The binder covered a largely nonpolar face of a Rhodococcus kyotonensis anti-anti-sigma factor, where a helix lay beside an exposed stretch of strand. The helix offered small side chains to pack against, and the strand offered backbone for hydrogen bonding. All structures and binding effects described here were computed, and none was measured.

Target sequence: MTTATVVFHDDLVDVSDATRRYGIDVEKYSPAYTVLRLRGEFDMTTLAELTDTLADLAAGDAATDVDLSGVTFLYSGAANALIDAAHDSHGRLRLFAPNRAVEVVFTALGAAQLLSVPTFASAWQSHAA

Starting binder, a nanobody: QVQLVESGGGLVQAGDSLTLSCAASGRTLSDLIIGWFRQHPGKEREFVASIIWSGGRTYYADSVKGRFTISRDDVKNMVYLQMNSLKPEDTAVYYCAALSIYVNVGSGDDLYYWGQGTQVTVSS

Backbone model:
Amino acid sequence: MTTATVVFHDDLVDVSDATRRYGIDVEKYSPAYTVLRLRGEFDMTTLAELTDTLADLAAGDAATDVDLSGVTFLYSGAANALIDAAHDSHGRLRLFAPNRAVEVVFTALGAAQLLSVPTFASAWQSHAA
Amino acid sequence: QVQLVESGGGLVQAGDSLTLSCAASGRTLSDLIIGWFRQHPGKEREFVASIIWSGGRTYYADSVKGRFTISRDDVKNMVYLQMNSLKPEDTAVYYCAALSIYVNVGSGDDLYYWGQGTQVTVSS
Repeated sequence: MTTATVVFHDDLVDVSDATRRYGIDVEKYSPAYTVLRLRGEFDMTTLAELTDTLADLAAGDAATDVDLSGVTFLYSGAANALIDAAHDSHGRLRLFAPNRAVEVVFTALGAAQLLSVPTFASAWQSHAA
Repeated sequence: QVQLVESGGGLVQAGDSLTLSCAASGRTLSDLIIGWFRQHPGKEREFVASIIWSGGRTYYADSVKGRFTISRDDVKNMVYLQMNSLKPEDTAVYYCAALSIYVNVGSGDDLYYWGQGTQVTVSS
């Protein structure tokens, strides 16, 4: 059952919420595989929610892909939370960040090697000016 | 705006120590990650070490862990890179760089503020 996918096609519905500048969506595809989608702006006010979500996923057993492609604004503390979660999970949480903002922050924190680049995401980045 | 000025580069022998300094000035230093990158001839700049000004958390490339130490002096607005046990492969132009702790994709292509660079040459 895929209840989280409603968010994908509802750009006309205020699912992203006009008062919320960020989204954290957990999509469980099987008992062994989960996708965490982050979108929008992650600042100090979002840190507790992000950290709690990451802790829950890191404590579980499912392979988890963290999709950062939708992140448009990134506070370094949020980047640290992602880095810590990837380390705490011993690589079970993999980070995908096909965008400049995430890459730049992770580079500044010496953690760019934690970012996996999907083939299709790399193709999209080649069109960025 | 942030202005960064490096100093302390030079020619040393393998095994020697050297301290690089970066004088940082600007509007809100507490909103910055300040650090060091280096560029070997013909290669892209690579991360060396950084410090988040607010709180002082530090980060290091694997290739320098245990040999290099980054620190700051918040009275003088200085960032230091203490480089110990230098190796010939540490030879590079070292750049002080700053990045906002808040990064926005729409802010342009070059998100870092860069110093002018200082040459470090380690002879064997």

Residues were numbered sequentially along each chain, not by an antibody scheme. The binder's CDR3 loop ran along target Thr72 to Ser76 and over Val104, Val105 and Ala108, while its CDR2 reached target Asn80, Asp84 and Leu109. Each candidate was built from and compared with the best binder so far, the working design. Below, substituted residues belong to the binder, and the residues they touch belong to the target.

The first candidate was Ser50→Arg + Tyr102→Phe + Val105→Ala + Tyr112→Phe. Ser50 and Tyr112 had hydrogen-bonded to the target helix's backbone, Tyr102 had rested on Phe73 and Tyr75, and Val105 had paired with Thr72. The set yielded a far looser predicted binder, with no reliable placement on the target. A long, charged arginine may not have fitted where serine had.

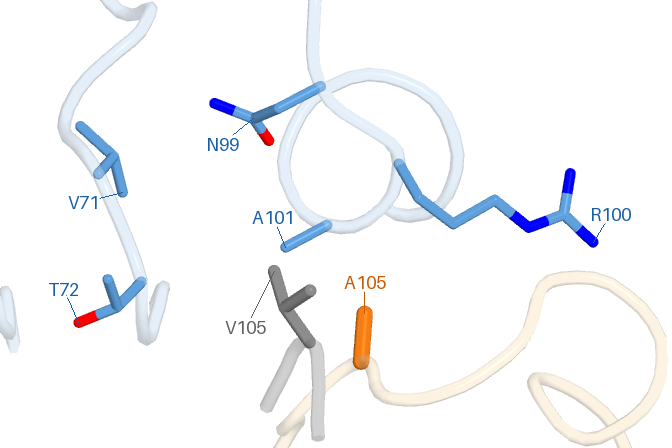
Val105→Ala, laid onto the earlier pose near target Thr72 and Ala101, with the old side chain gray, the new one orange and target residues blue. Throughout, dashed lines are the polar contacts of just the one model drawn; the text goes by what most predictions agree on, which may be fewer bonds.

Next came Gly55→Asp + Ile101→Thr + Val105→Ile + Tyr112→Phe. Gly55 had lacked a steady partner, Ile101 and Val105 had made backbone bonds with Ser76 and Thr72, and Tyr112 had bonded to and lain against Val104 and Ala108. As I read the prediction, this was a large gain for binding, and it became the working design. Phe112 packed against Val104, Thr107 and Ala108, and binder Asp31 picked up hydrogen bonds to Ser76. Asp55, Thr101 and Ile105 only grazed the target, and the backbone pairing loosened. A nonpolar ring plausibly suited the helix, but the same substitution had been in the previous candidate, so it was not enough in every context.

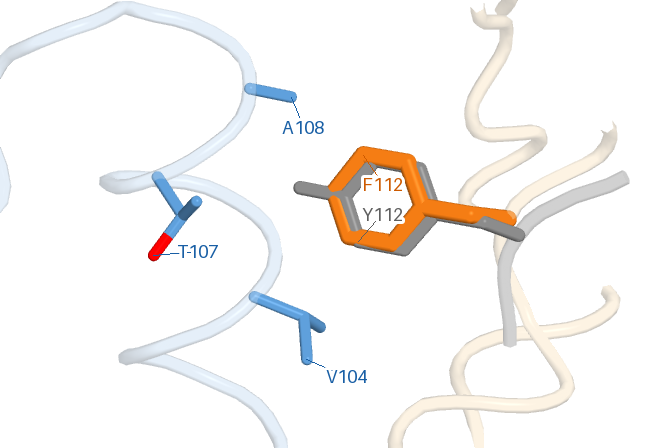
Tyr112→Phe beside target Val104, Thr107 and Ala108.

In Ile52→Ser + Tyr59→Ile + Asn104→Tyr + Gly108→Asp, only the first two positions had steady partners: Ile52 had touched Ser76 and Leu109, and Tyr59 had bonded to Asn80 while covering Ile83 and Leu109. In predicted binding, the candidate was far inferior to the working design. No dependable complex emerged, perhaps because both CDR2 substitutions reduced the cover over target Leu109.

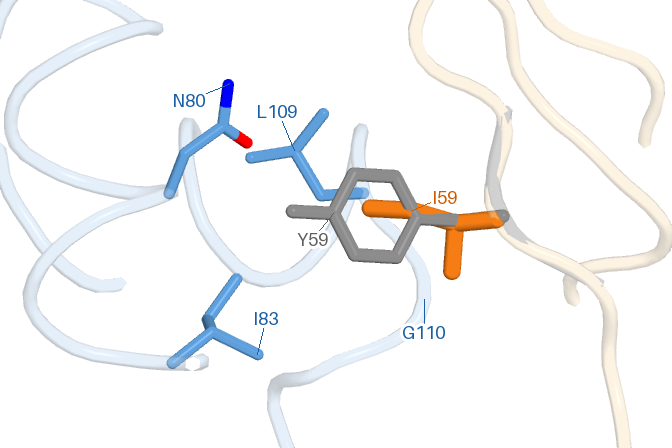
Tyr59→Ile, laid onto the earlier pose near target Asn80, Ile83 and Leu109.

Ile52→Leu + Leu99→Ile + Val103→Phe + Asn104→Ala altered Ile52, again on Ser76 and Leu109, and Leu99, which had spanned Val104, Val105 and Ala108. The other two had no lasting contact. Taken together, the substitutions appeared in the model to disfavor binding strongly, leaving the pose uncertain. Leucine and isoleucine branch at different carbons, so even these mild swaps might have spoiled a close fit.

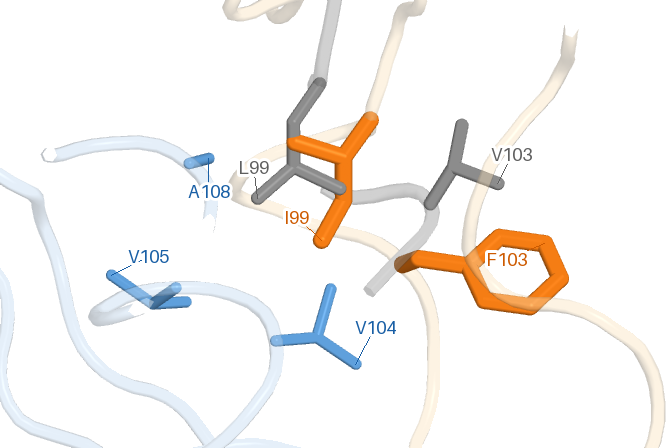
Leu99→Ile and Val103→Phe with target Val104, Val105 and Ala108.

Arg57→Gln + Asn104→Trp + Ile105→Leu + Gly108→Glu followed. Arg57 had touched Asn80 and formed a salt bridge with Asp84, Ile105 had brushed Thr72, and Asn104 and Gly108 had held nothing steadily. The set yielded a tighter predicted binder and became the working design.

The pose shifted. Trp104 lay against Glu41 and Phe73, while Leu105 bonded to the backbone of Thr72 and nestled among Asn99, Arg100 and Ala101. Backbone pairing returned between binder Thr101 and target Ser76, and between binder Val103 and target Leu74. Glu108 made a backbone hydrogen bond to His127, and binder Arg45 met target Trp124. Gln57 lost the salt bridge, and binder Asp31 released Ser76. Better CDR3 packing and contact with the target's C-terminal tail probably outweighed those losses.

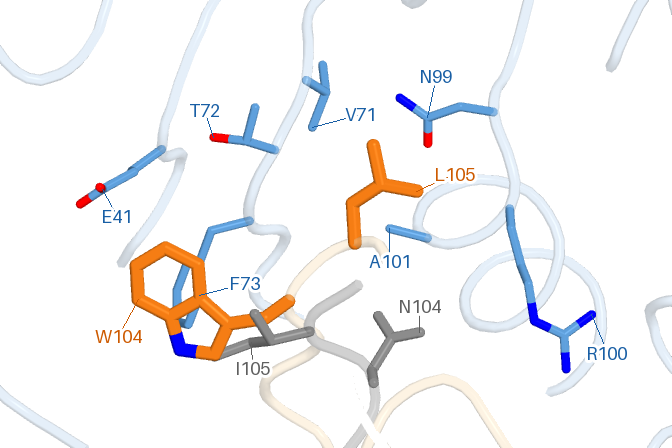
Ile105→Leu and Asn104→Trp near target Glu41, Thr72, Phe73 and Ala101, with the old binder laid onto the new pose.

The next candidate was Gln57→Glu + Thr101→Phe + Tyr102→Met + Phe112→Ser. Gln57 had skimmed Asn80, Thr101 and Tyr102 had held the strand region, and Phe112 had packed between the helix and Ala123 while pairing with the backbone of Gln125 and His127. To my eye, the prediction showed a heavy loss for binding, with no trustworthy pose. Serine probably could not fill the nonpolar space left by Phe112.

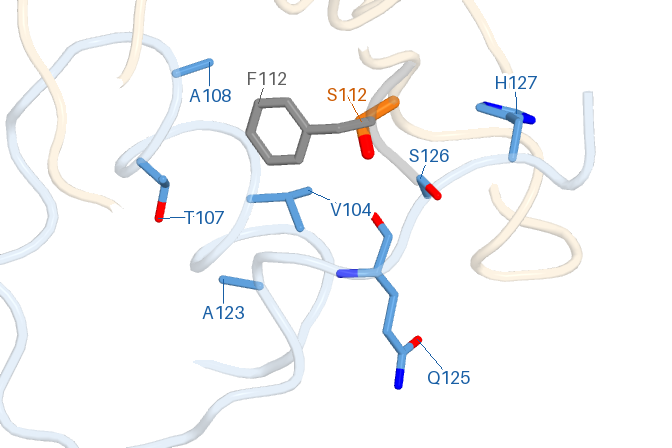
Phe112→Ser, laid onto the earlier pose near target Val104, Thr107, Ala108 and Ala123.

Ile33→Thr + Thr101→Ser + Tyr102→Val + Leu111→Val changed residues that had touched, respectively, Ala108 and Leu109, Ser76, Phe73 and Tyr75, and the tail from Gln125 to His127. In modelled binding, this left the binder far behind the working design, without a credible placement. Every replacement was smaller, so packing likely thinned in several places at once.

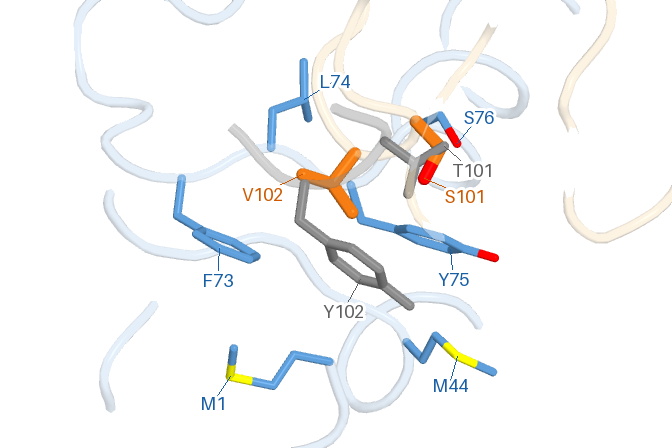
Tyr102→Val and Thr101→Ser, laid onto the earlier pose near target Phe73, Tyr75 and Ser76.

In Ser50→Asn + Leu99→Asn + Asp110→Tyr + Phe112→Tyr, Ser50 had bonded to Ala108, Leu99 and Phe112 had covered the helix, and Asp110 had formed a salt bridge with Arg100. As a group, these appeared strongly unfavorable for predicted binding, and no convincing complex formed. Removing the charge pair and placing a polar amide against the target's valines were both plausible costs.

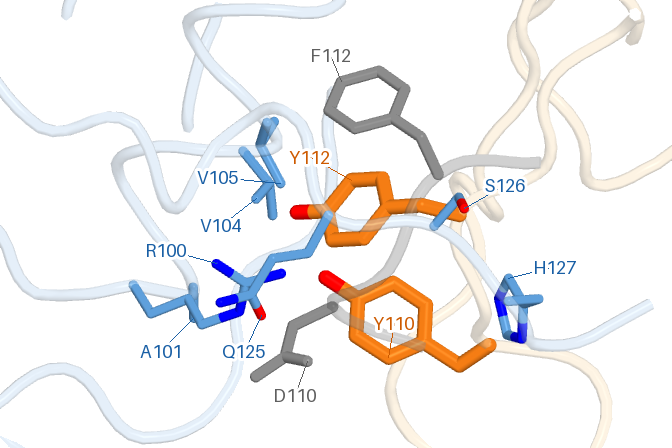
Phe112→Tyr and Asp110→Tyr, laid onto the earlier pose near target Arg100, Val104 and His127.

Ile33→Tyr + Thr101→Leu + Glu108→Asn + Tyr113→Thr replaced Ile33 on Ala108 and Leu109, Thr101 at Ser76, and Glu108 and Tyr113 at His127. It produced a much looser computed binder, whose position remained unresolved. Tyrosine may have crowded the end of the helix, although no contacts were available to confirm this.

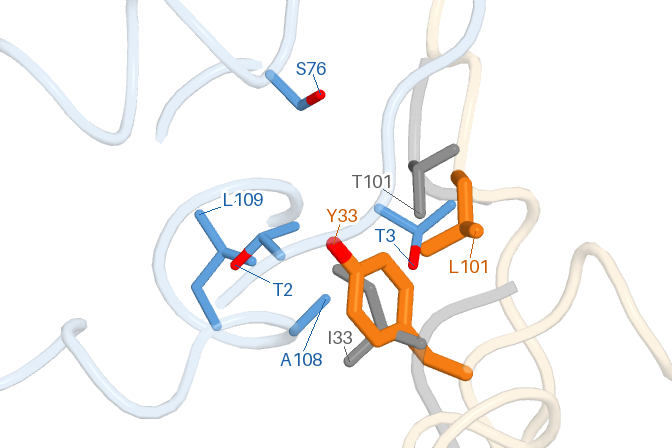
Ile33→Tyr and Thr101→Leu with target Ser76, Ala108 and Leu109.

Then came Tyr59→Arg + Leu99→Tyr + Asp110→Ser + Tyr113→Trp. The old residues had engaged Asn80 and Leu109, the helix, Arg100 and His127, in that order. I read the prediction as a large loss for binding. Arg59 kept the Asn80 bond and added a salt bridge with Asp84, but Tyr99 reached only Ala108, and Ser110 and Trp113 had no steady partners. Binder Phe37 and Arg45 also left target Trp124. The new charge pair apparently could not repay the losses along the helix and tail.

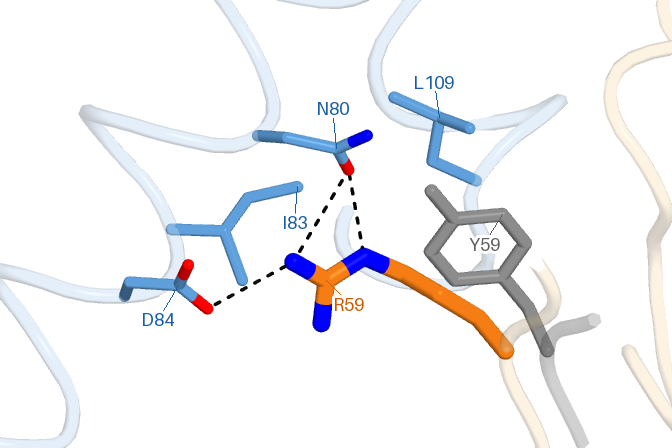
Tyr59→Arg with target Asn80, Ile83, Asp84 and Leu109.

Tyr59→Asn + Thr101→Val + Phe112→Val + Tyr113→Phe altered the contact with Asn80 and Leu109, the backbone bond to Ser76, the ring between helix and tail, and the packing on His127. For binding the target, it was predicted to be far inferior to the working design. Val101 kept its bond, as a backbone interaction often can after substitution. However, Asn59 lost Asn80, Val112 scarcely reached Val104, Phe113 left His127, and the binder's framework lost Trp124. A large ring at binder position 112 may have helped hold the tail in place.

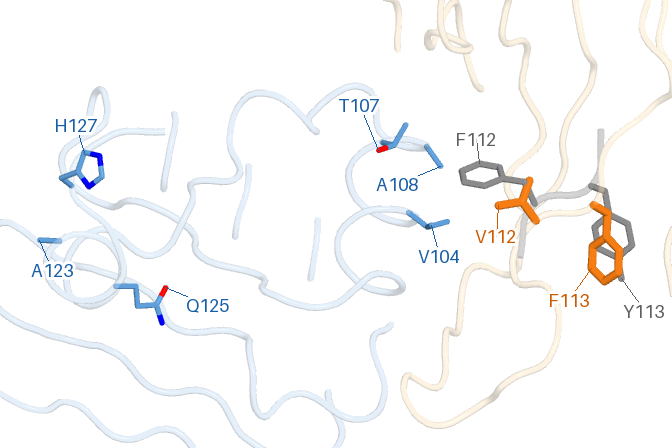
Phe112→Val and Tyr113→Phe near target Val104, Ala108, Ala123 and His127.

In Ile52→Ser + Tyr59→Leu + Asp110→Tyr + Tyr113→Ser, Ile52 and Tyr59 had shared Leu109, Tyr59 had also bonded to Asn80, Asp110 had paired with Arg100, and Tyr113 had leaned on His127. Together they appeared to weigh heavily against modelled binding, and no pose could be trusted. The binder had probably lost its hold in two separate regions.

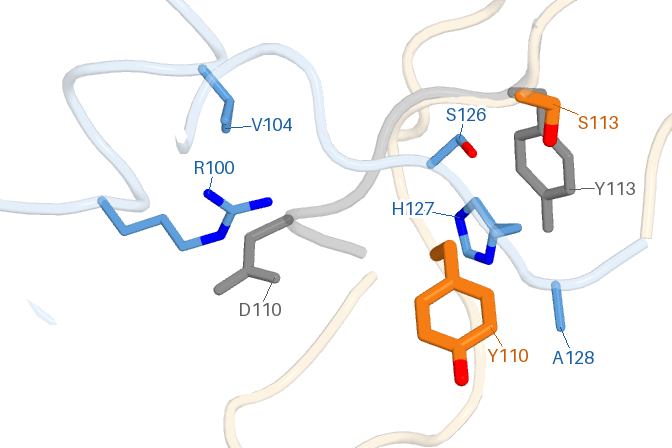
Asp110→Tyr and Tyr113→Ser, laid onto the earlier pose near target Arg100 and His127.

Leu99→Phe + Tyr102→Asn + Trp104→Leu + Tyr113→Ile exchanged the leucine on the helix, the rings flanking Phe73, and the tyrosine on His127. This gave a far weaker predicted binder. In a shifted pose, Phe99 kept the helix contacts, but Asn102 only brushed Phe73, Leu104 kept Phe73 without Glu41, and Ile113 had no steady contact. The hold on Trp124 and the backbone bond to Ser76 also went. Broad aromatic side chains seemed better suited to the strand's own rings.

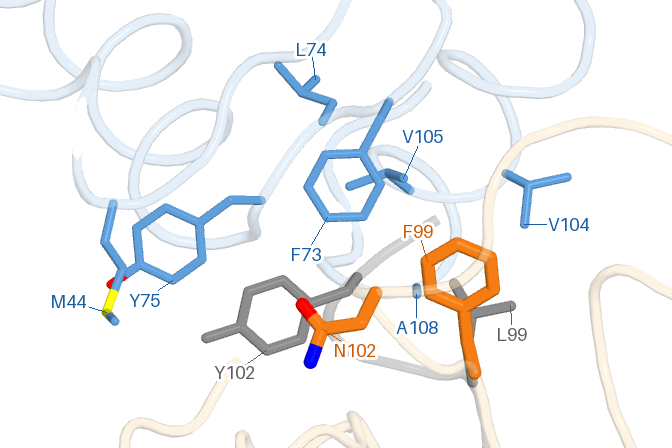
Leu99→Phe and Tyr102→Asn with target Phe73, Tyr75, Val104 and Val105.

Leu99→Gly + Thr101→Val + Phe112→Tyr + Tyr113→Arg involved Leu99 and Phe112 on the helix, Thr101 at Ser76, and Tyr113 on His127. By my reading, it was a severe predicted loss for binding, with no well-defined complex. Glycine likely left a gap over the helix and made the loop more flexible.

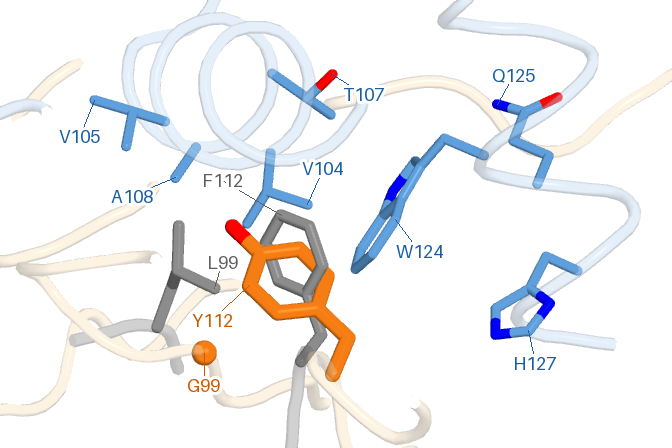
Phe112→Tyr and Leu99→Gly near target Val104, Val105 and Ala108.

In Tyr59→Phe + Leu99→Ala + Val103→Phe + Tyr113→Asp, Tyr59 had bonded to Asn80, Leu99 had covered the helix, and Tyr113 had touched His127. Val103 had paired with Leu74 and packed against Ala101, Val104 and Val105. In computed binding, the candidate fell far below the working design. The pose moved, Phe59 lacked the hydroxyl for Asn80, Ala99 hardly reached Ala108, and Asp113 made no lasting contact. Phe103 spread across strand and helix but lost its backbone bond, while binder Trp104 left Glu41 and Phe73. The added bulk may have pried the loop off the strand.

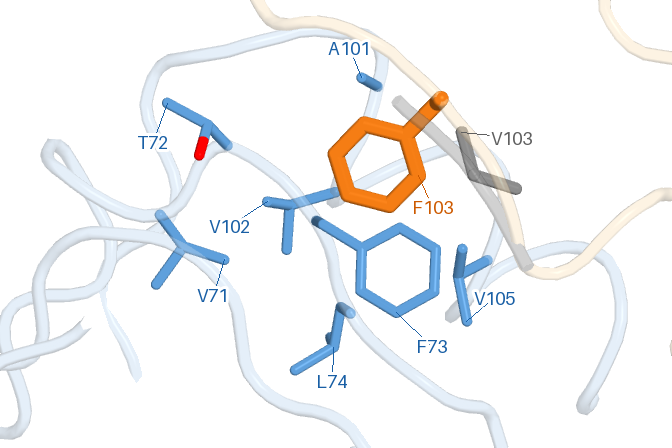
Val103→Phe among target Thr72, Phe73, Leu74, Ala101 and Val105.

Tyr59→Asn + Leu99→Tyr + Leu105→Ala + Leu111→Tyr replaced Tyr59 at Asn80 and Leu109, Leu99 on the helix, Leu105 between Thr72 and Ala101, and Leu111 along the tail. Taken as a whole, it appeared to disfavor predicted binding sharply. The pose shifted, and although Tyr99 kept the helix contacts, Asn59 retained only Leu109, Ala105 lost its partners, and Tyr111 moved to Val104. The framework again lost Trp124. The leucines at binder positions 105 and 111 had probably anchored the loop and the tail.

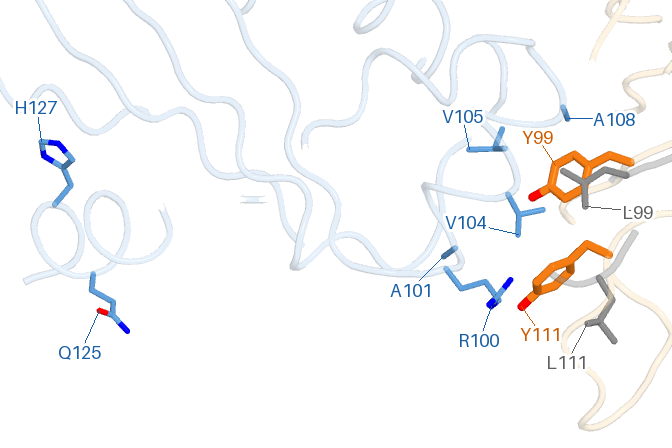
Leu99→Tyr and Leu111→Tyr near target Val104, Val105, Ala108 and His127.

The best design overall, predicted to bind far better than the start and with a confidently modelled interface, carried Gly55→Asp + Arg57→Gln + Ile101→Thr + Asn104→Trp + Val105→Leu + Gly108→Glu + Tyr112→Phe.

Its sequence: QVQLVESGGGLVQAGDSLTLSCAASGRTLSDLIIGWFRQHPGKEREFVASIIWSDGQTYYADSVKGRFTISRDDVKNMVYLQMNSLKPEDTAVYYCAALSTYVWLGSEDDLFYWGQGTQVTVSS

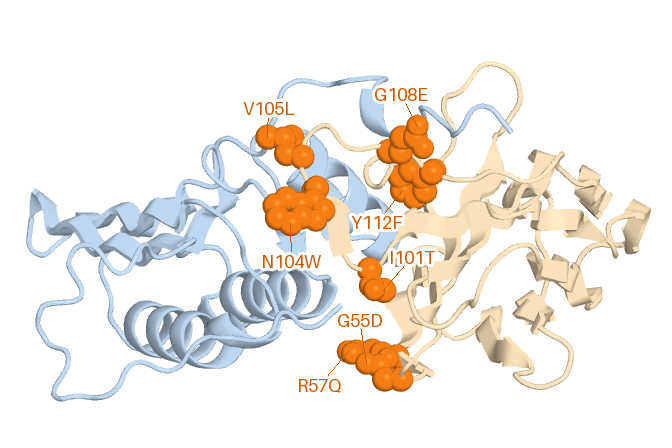
The whole final complex, with the target pale blue, the binder pale orange and side chains that differ from the start as orange spheres.

Because substitutions always came in groups, each position's preference remained an inference. Over the target helix, the predictions favored nonpolar binder residues: Ile33, Ile52, Leu99 and Phe112, with a small Ser50 bonding to the backbone. Along the target strand, they favored backbone pairing through binder Thr101, a compact Val103 and Leu105, with aromatic Tyr102 and Trp104 around target Phe73. Binder Tyr59 supplied both a hydrogen bond to target Asn80 and cover for Leu109, and acidic Asp110 matched target Arg100. Binder Leu111, Phe112 and Tyr113 held the tail, with the framework against target Trp124. The predictions argued against shrinking these packing residues, putting polar side chains over the helix, crowding the strand, or giving up the tail for a salt bridge to target Asp84.